Designing an antibody against the flagellar protein FliT

How can an antibody grip a helical surface where greasy side chains lie close to charged ones? It has to cover the hydrocarbon while leaving the charges with partners or access to water. This is the problem posed by FliT from a Rhodospirillales bacterium.

Target sequence: MLTDLYAQLTRLHGDLQKLVAAPCRDDDAAQLFARIAAIERKIVTFPPETIDDAIIKLQMLRMEAGGDLPDWQRQMLGQVVSVLKREAGSRQPAAT

Starting antibody variable domains: VH: QVQLQESGPGLVAPSQSLSITCTVSGFSLTYYSVNWVRQPPGKGLEWLGMIYLDGLAAYNSALKSRLSISKDNSKSQVFLKMNSLHTDDTARYYCARQSFGGLHYWGQGTTLTVSS VL: DIVLTQSPASLSASVGETVTITCRASGNVDGYVAWYQQKQGKSPQLLVYYAELLRDGVPSRFSGSGSGTQYSLKINSLQPDDFGSYYCQHGTGYPMTFGGGTKLEIK

In silico complex, binder last:
Amino acid sequence: MLTDLYAQLTRLHGDLQKLVAAPCRDDDAAQLFARIAAIERKIVTFPPETIDDAIIKLQMLRMEAGGDLPDWQRQMLGQVVSVLKREAGSRQPAAT
Amino acid sequence: QVQLQESGPGLVAPSQSLSITCTVSGFSLTYYSVNWVRQPPGKGLEWLGMIYLDGLAAYNSALKSRLSISKDNSKSQVFLKMNSLHTDDTARYYCARQSFGGLHYWGQGTTLTVSS
Amino acid sequence: DIVLTQSPASLSASVGETVTITCRASGNVDGYVAWYQQKQGKSPQLLVYYAELLRDGVPSRFSGSGSGTQYSLKINSLQPDDFGSYYCQHGTGYPMTFGGGTKLEIK
């Protein structure tokens, strides 16, 4: 499930920010880089199965390619993601 | 247009220090990691280290005691420093932008010769 | 550190042949393998990333595969423009490392 992987990625980025804010050893940073890279690979290569998974794929594209996009393309992608998140929330799957 | 360009001293004596600058354009160092790779004449590629978008760095284990990588986001520059140069450090030095899964954009490299 | 062993170290082949270059890792790299082509006097160019994804603009006669510790780059229908050196790289841990390279020469 890509949602669990994306949540882990978000936590690891938070952990990395803590290392930047405090004295750290190179080995600690290197381990976080490796864990982030492994999760990114899974999110990028695993097929999406749900609408939430598809939204996560778009978020990964925004994070990785967004710096290369003109501002208008980045804004357009953000608008699409926002609408999809709203529609996915209003169409919550029935409880199992 | 993503571009990376290395600049360095060209020729340095043994035991001296190296400083190479990678100047980037077409992207921000706050979004992308940059790696350093070298290639001795007629030999393969050797990863030297990288600087992550947050400014933390990782290094080649065998060279770690001699290497320092830093950057200046506002100048779009990444710096490679290497101390205690040997003739074996003679190589072409590249910087490359990392994206998902690999080094997607490379500079053309700059040659360092370590000779008396 | 993870060591990448490429084989063969050099290879001669004719135009139109299919060739395969292998990359063996000393530990699990979990599909985080990239392949680079380097032509004489040029910078390396990324061909394949995440073991099997082709970089945009790379001809489909190139393909990557593998899992765990064993990875391959296959070049179908070899063209004159394909000769040069090929390197695998892993990004699963730090330090990142390159394979020793494979020199592909035309017969």

All structures and binding outcomes here come from computation, and none has been measured. Residues are numbered sequentially along each chain, without an antibody numbering scheme.

At the start, heavy-chain CDR-H2 covers a hydrophobic patch around target L16, V20 and F33, CDR-H3 reaches target V44, M60 and E64, and the light chain lies along target A30 to T45. Each design is compared with the parent sequence, the best so far.

Q: What does heavy-chain D54N/F100L do?

A: The pair is predicted to be harmless, with no clear gain. Where D54 only grazes the target, N54 hydrogen-bonds to the backbone of target L16 and rests against V20. L100 keeps the phenylalanine's contacts with target E40, V44, M60 and E64 but loses its backbone hydrogen bond to E64. Gain and loss may cancel, and the parent sequence stays.

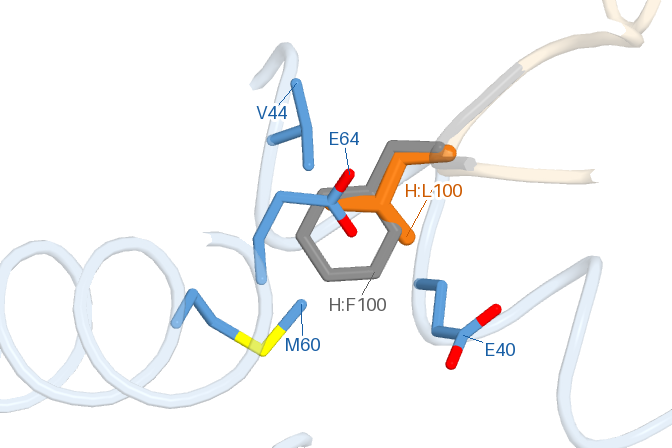
Heavy-chain F100L near target E40, V44, M60 and E64, with the old side chain gray, the new one orange and target residues blue. In every panel, a dashed line is a polar contact in that particular model; a bond that most other predictions lack is treated as absent in the text.

Q: How does heavy-chain Y52M fare?

A: It is predicted to bind far worse. Y52, in CDR-H2, lies against target L16 and F33, whereas the methionine variant cannot be placed reliably. Hydrophobicity alone seems insufficient here, perhaps because a long, flexible chain fits poorly.

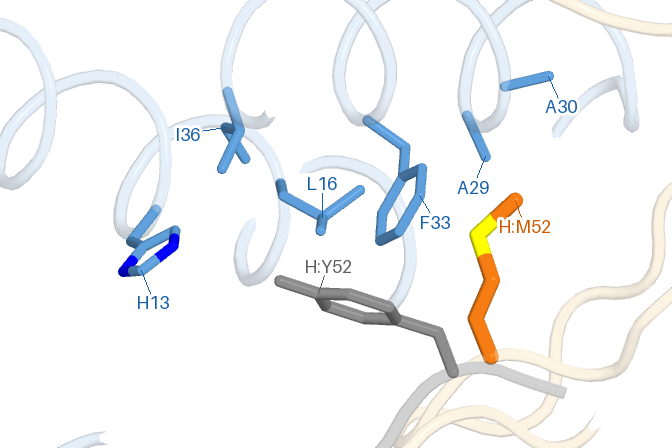
Heavy-chain Y52M near target H13, L16, F33 and I36.

Q: What follows from heavy-chain R97V/light-chain G91T?

A: The modelled interface deteriorates sharply, leaving no dependable structure. Valine cannot replace the salt bridge from R97 in CDR-H3 to target D68, while threonine adds bulk where G91 skims target A37. Either substitution could be responsible.

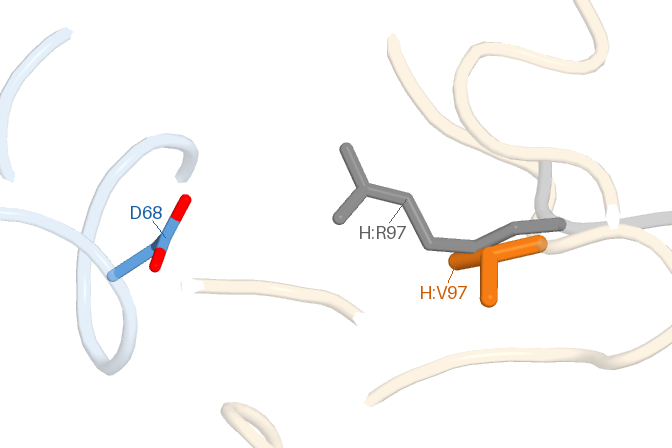
Heavy-chain R97V with target D68.

Q: And heavy-chain Y52L/light-chain T92I?

A: This design underperforms badly in silico, and its binding geometry is uncertain. Leucine removes the ring beside target L16 and F33, and isoleucine enlarges a CDR-L3 residue that just brushes target A34. The methionine result casts suspicion on position 52 without clearing T92I.

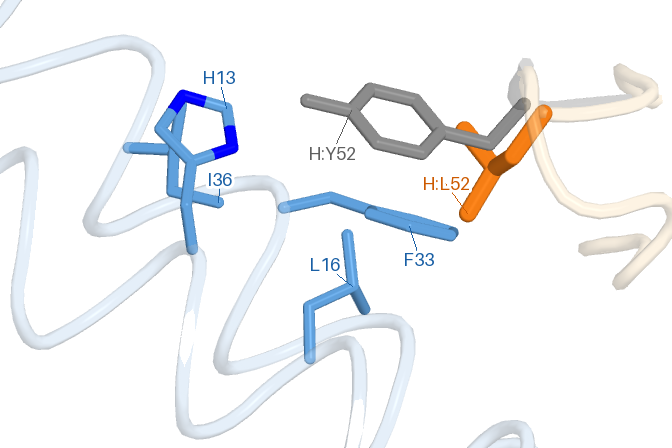
Heavy-chain Y52L, laid onto the earlier design's pose, near target H13, L16, F33 and I36.

Q: What happens with heavy-chain F27V/light-chain Y32I?

A: The modelled interface improves, and this becomes the parent sequence. In CDR-H1, F27 hardly reaches target D68, but V27 settles against G67 and D68. Light-chain I32 keeps the tyrosine's contacts with target A37 and R41. Compact, branched side chains may sit more snugly, though neither substitution is tested alone.

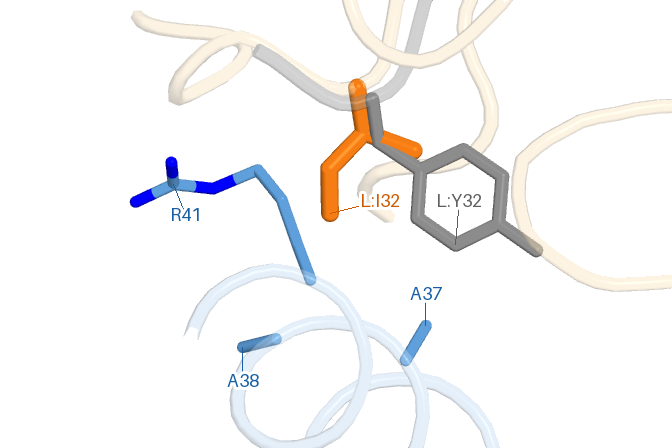
Light-chain Y32I near target A37, A38 and R41.

Q: What is the effect of heavy-chain Y52T?

A: It is predicted to be harmless but no better, so it is not kept. In this parent Y52 meets target H13, L16 and F33. Threonine reaches only F33, which heavy-chain M50 no longer touches. A ring is evidently optional, and the contacts do not explain why threonine fares better than methionine or leucine.

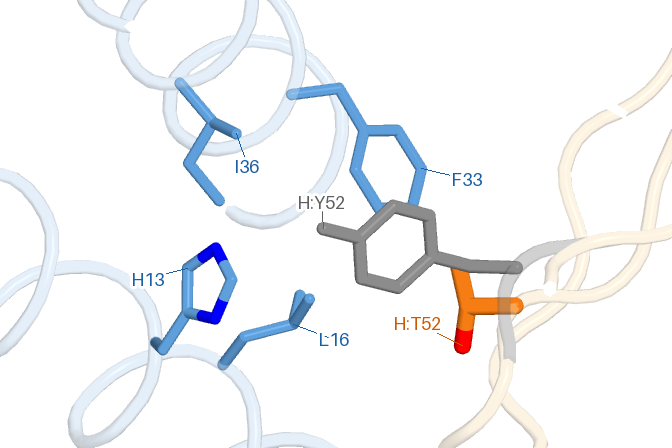
Heavy-chain Y52T near target H13, L16, F33 and I36.

Q: How does light-chain T92S/Y94P compare?

A: It ties with the parent sequence in silico and is set aside. Like threonine, S92 only grazes target A34. Y94 covers target F33 and A34, while proline shifts toward A30 and keeps F33, suggesting that a small nonpolar ring can serve. Heavy-chain M50 and L56 lose touch with target F33 and A29, respectively.

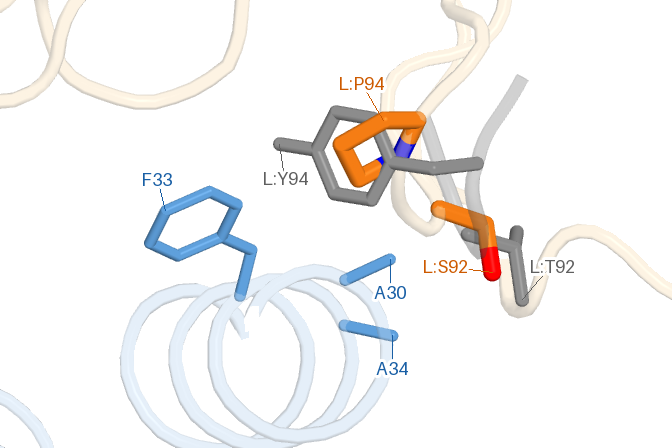
Light-chain T92S/Y94P near target A30, F33 and A34.

Q: What comes of heavy-chain L56M/F100R?

A: Predicted binding is far worse. L56 spreads across target L16, L19, V20, R25, A29 and F33, but methionine retains only V20 and A29. R100 forms salt bridges with target E40 and E64, yet gives up the phenylalanine's contact with V44. Heavy-chain A58 also leaves target F33, while light-chain Y94 gains a hydrogen bond to the backbone of target D26. The new polar bonds apparently cannot repay the lost hydrophobic cover.

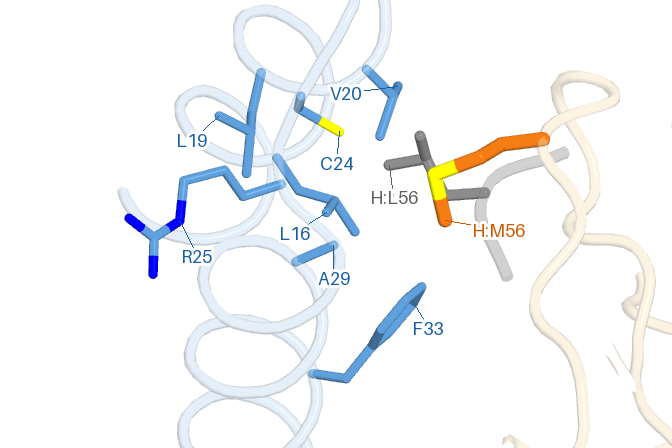
Heavy-chain L56M near target L16, L19, V20, A29 and F33.

Q: What does light-chain T92A change?

A: This substitution is predicted to be helpful and joins the parent sequence. Threonine and alanine both make only glancing contact with target A34, so contacts do not explain the gain. A small side chain without a hydroxyl may suit the loop's own shape.

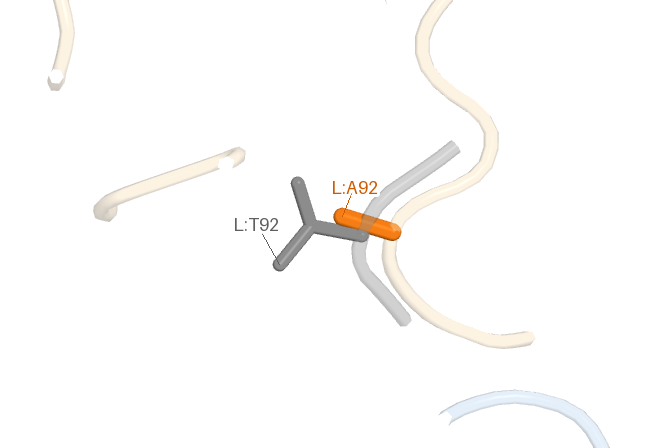
Light-chain T92A, with no target residue close enough to be drawn.

Q: How does heavy-chain F100N/light-chain L53Y perform?

A: The pair is predicted to be very harmful, and no trustworthy complex emerges. Asparagine puts a short polar group where F100 covers target V44, M60 and the flanking glutamates. Tyrosine enlarges a CDR-L2 residue that scarcely reaches target T45. A hydrophobic preference at position 100 fits the leucine, arginine and asparagine designs, though each carries another substitution.

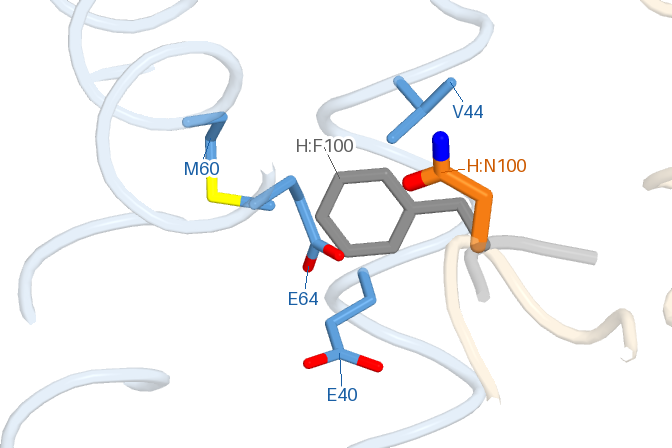
Heavy-chain F100N near target E40, V44, M60 and E64.

Q: What about heavy-chain Y52H/D54N?

A: It is predicted to bind better and becomes the parent sequence. H52 keeps the tyrosine's contacts with target L16 and F33 but not H13, and heavy-chain L56 loses F33. N54 rests against target V20, as D54 does. A smaller ring and a neutral amide may suit this greasy patch, but the contacts show no gain, and D54N brought no net benefit alongside F100L.

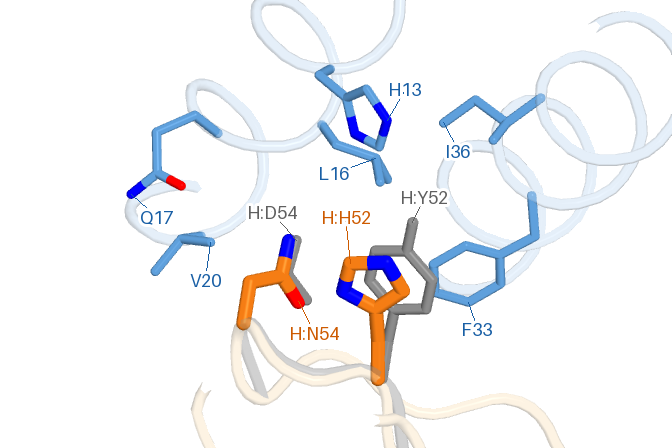
Heavy-chain Y52H/D54N near target H13, L16, V20 and F33.

Q: What results from heavy-chain A58L/G102A?

A: The modelled interface holds about level, so the parent sequence stands. A58 touches only target F33, while leucine also reaches D26, A29 and A30. Neither residue at 102 holds a lasting contact. Heavy-chain H52 loses target L16, and hydrogen bonds around target E64 and A65 rearrange, possibly offsetting the extra coverage.

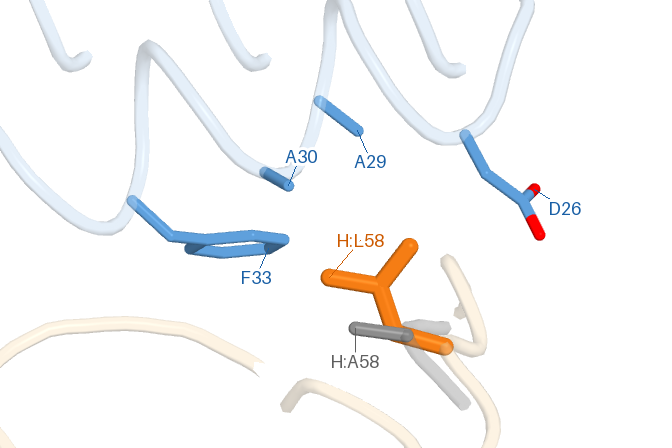
Heavy-chain A58L near target D26, A29, A30 and F33.

Q: And heavy-chain A57T/A58L?

A: Predicted binding is about the same, and neither substitution is kept. T57 loses the alanine's faint contact with target F33, while L58 adds D26 and A30, and heavy-chain L56 regains F33. However, heavy-chain K64 loses its salt bridge to target D27, and light-chain Y94 leaves target A30 and A34. Added bulk seems to displace existing contacts.

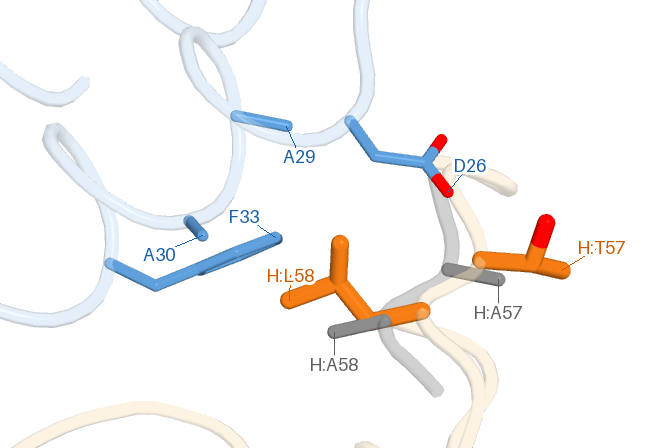
Heavy-chain A57T/A58L near target D26, A29, A30 and F33.

Q: What does heavy-chain G101S do?

A: It is neutral in silico and is not adopted. Glycine makes no persistent contact, and serine merely brushes target A37. Neighbouring F100 trades target E40 and M60 for A65, while heavy-chain Y32 moves its hydrogen bond from the backbone of target E64 to A65. The loop appears to shift without benefit.

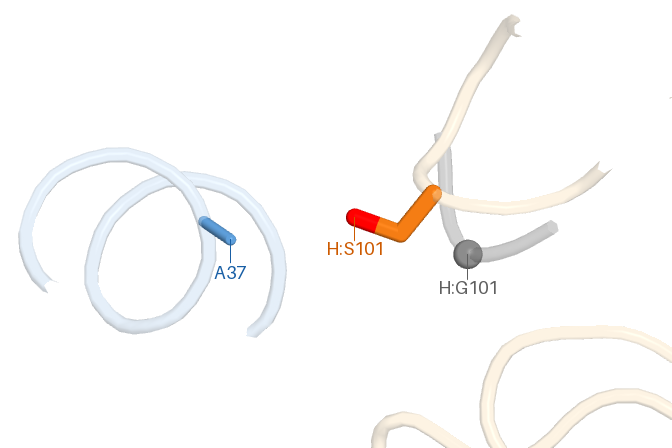
Heavy-chain G101S near target A37.

Q: How does light-chain D30T/I32T fare?

A: It underperforms the parent sequence in silico. T30 keeps the backbone hydrogen bond to target R41 but removes a negative charge beside it. Unlike isoleucine, T32 misses target A37 and only skims R41, and light-chain Y94 loses target A34. Weaker packing, lost charge attraction or both may be the cause.

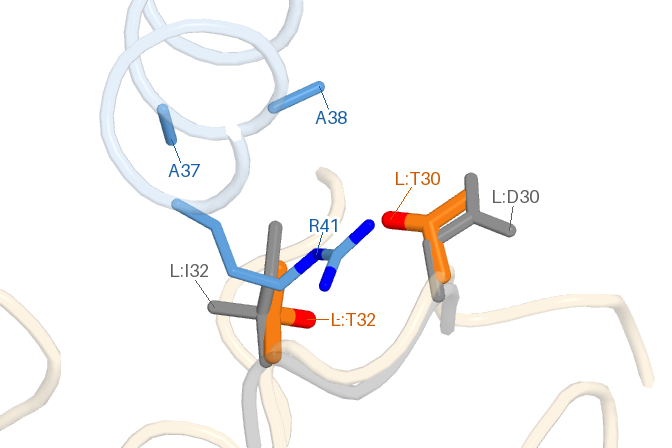
Light-chain D30T/I32T near target A37, A38 and R41.

The best design overall carries heavy-chain F27V/Y52H/D54N and light-chain Y32I/T92A. It is predicted to bind far better than the starting antibody, with a confidently modelled interface.

Final sequences: VH: QVQLQESGPGLVAPSQSLSITCTVSGVSLTYYSVNWVRQPPGKGLEWLGMIHLNGLAAYNSALKSRLSISKDNSKSQVFLKMNSLHTDDTARYYCARQSFGGLHYWGQGTTLTVSS VL: DIVLTQSPASLSASVGETVTITCRASGNVDGIVAWYQQKQGKSPQLLVYYAELLRDGVPSRFSGSGSGTQYSLKINSLQPDDFGSYYCQHGAGYPMTFGGGTKLEIK

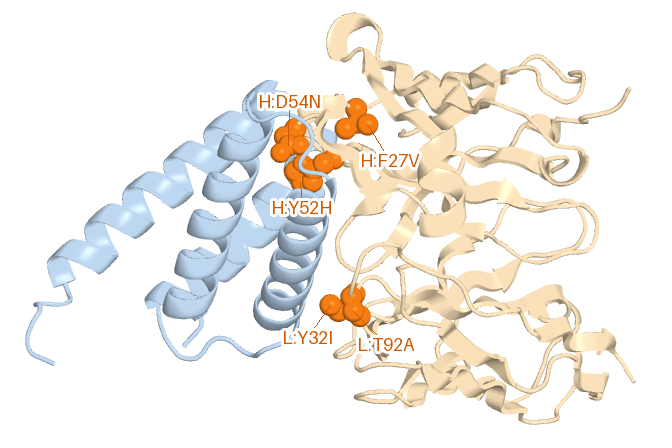
The final complex, with the target pale blue, the antibody pale orange and side chains that differ from the start as orange spheres.

The predictions favor well-fitted hydrophobic cover bordered by polar partners. Over target L16, V20 and F33, that means heavy-chain H52, neutral N54 and branched L56, with tyrosine or threonine also workable at 52. Over target V44 and M60, heavy-chain 100 appears to need a hydrophobe such as phenylalanine or leucine.

Along target A37 and R41, the models favor light-chain I32 beside D30, with Y50 also covering the arginine. Compact heavy-chain V27 and small light-chain A92 suit the margins. The final model also retains hydrogen bonds from heavy-chain Y31 and Y32, and salt bridges from heavy-chain R97 and K64 to target D68 and D27.

The predictions argue against methionine at heavy-chain 52. On the weaker evidence of paired substitutions, they also discourage leucine there, methionine at heavy-chain 56, polar or charged residues at heavy-chain 100, removing heavy-chain R97, and threonines at light-chain 30 and 32.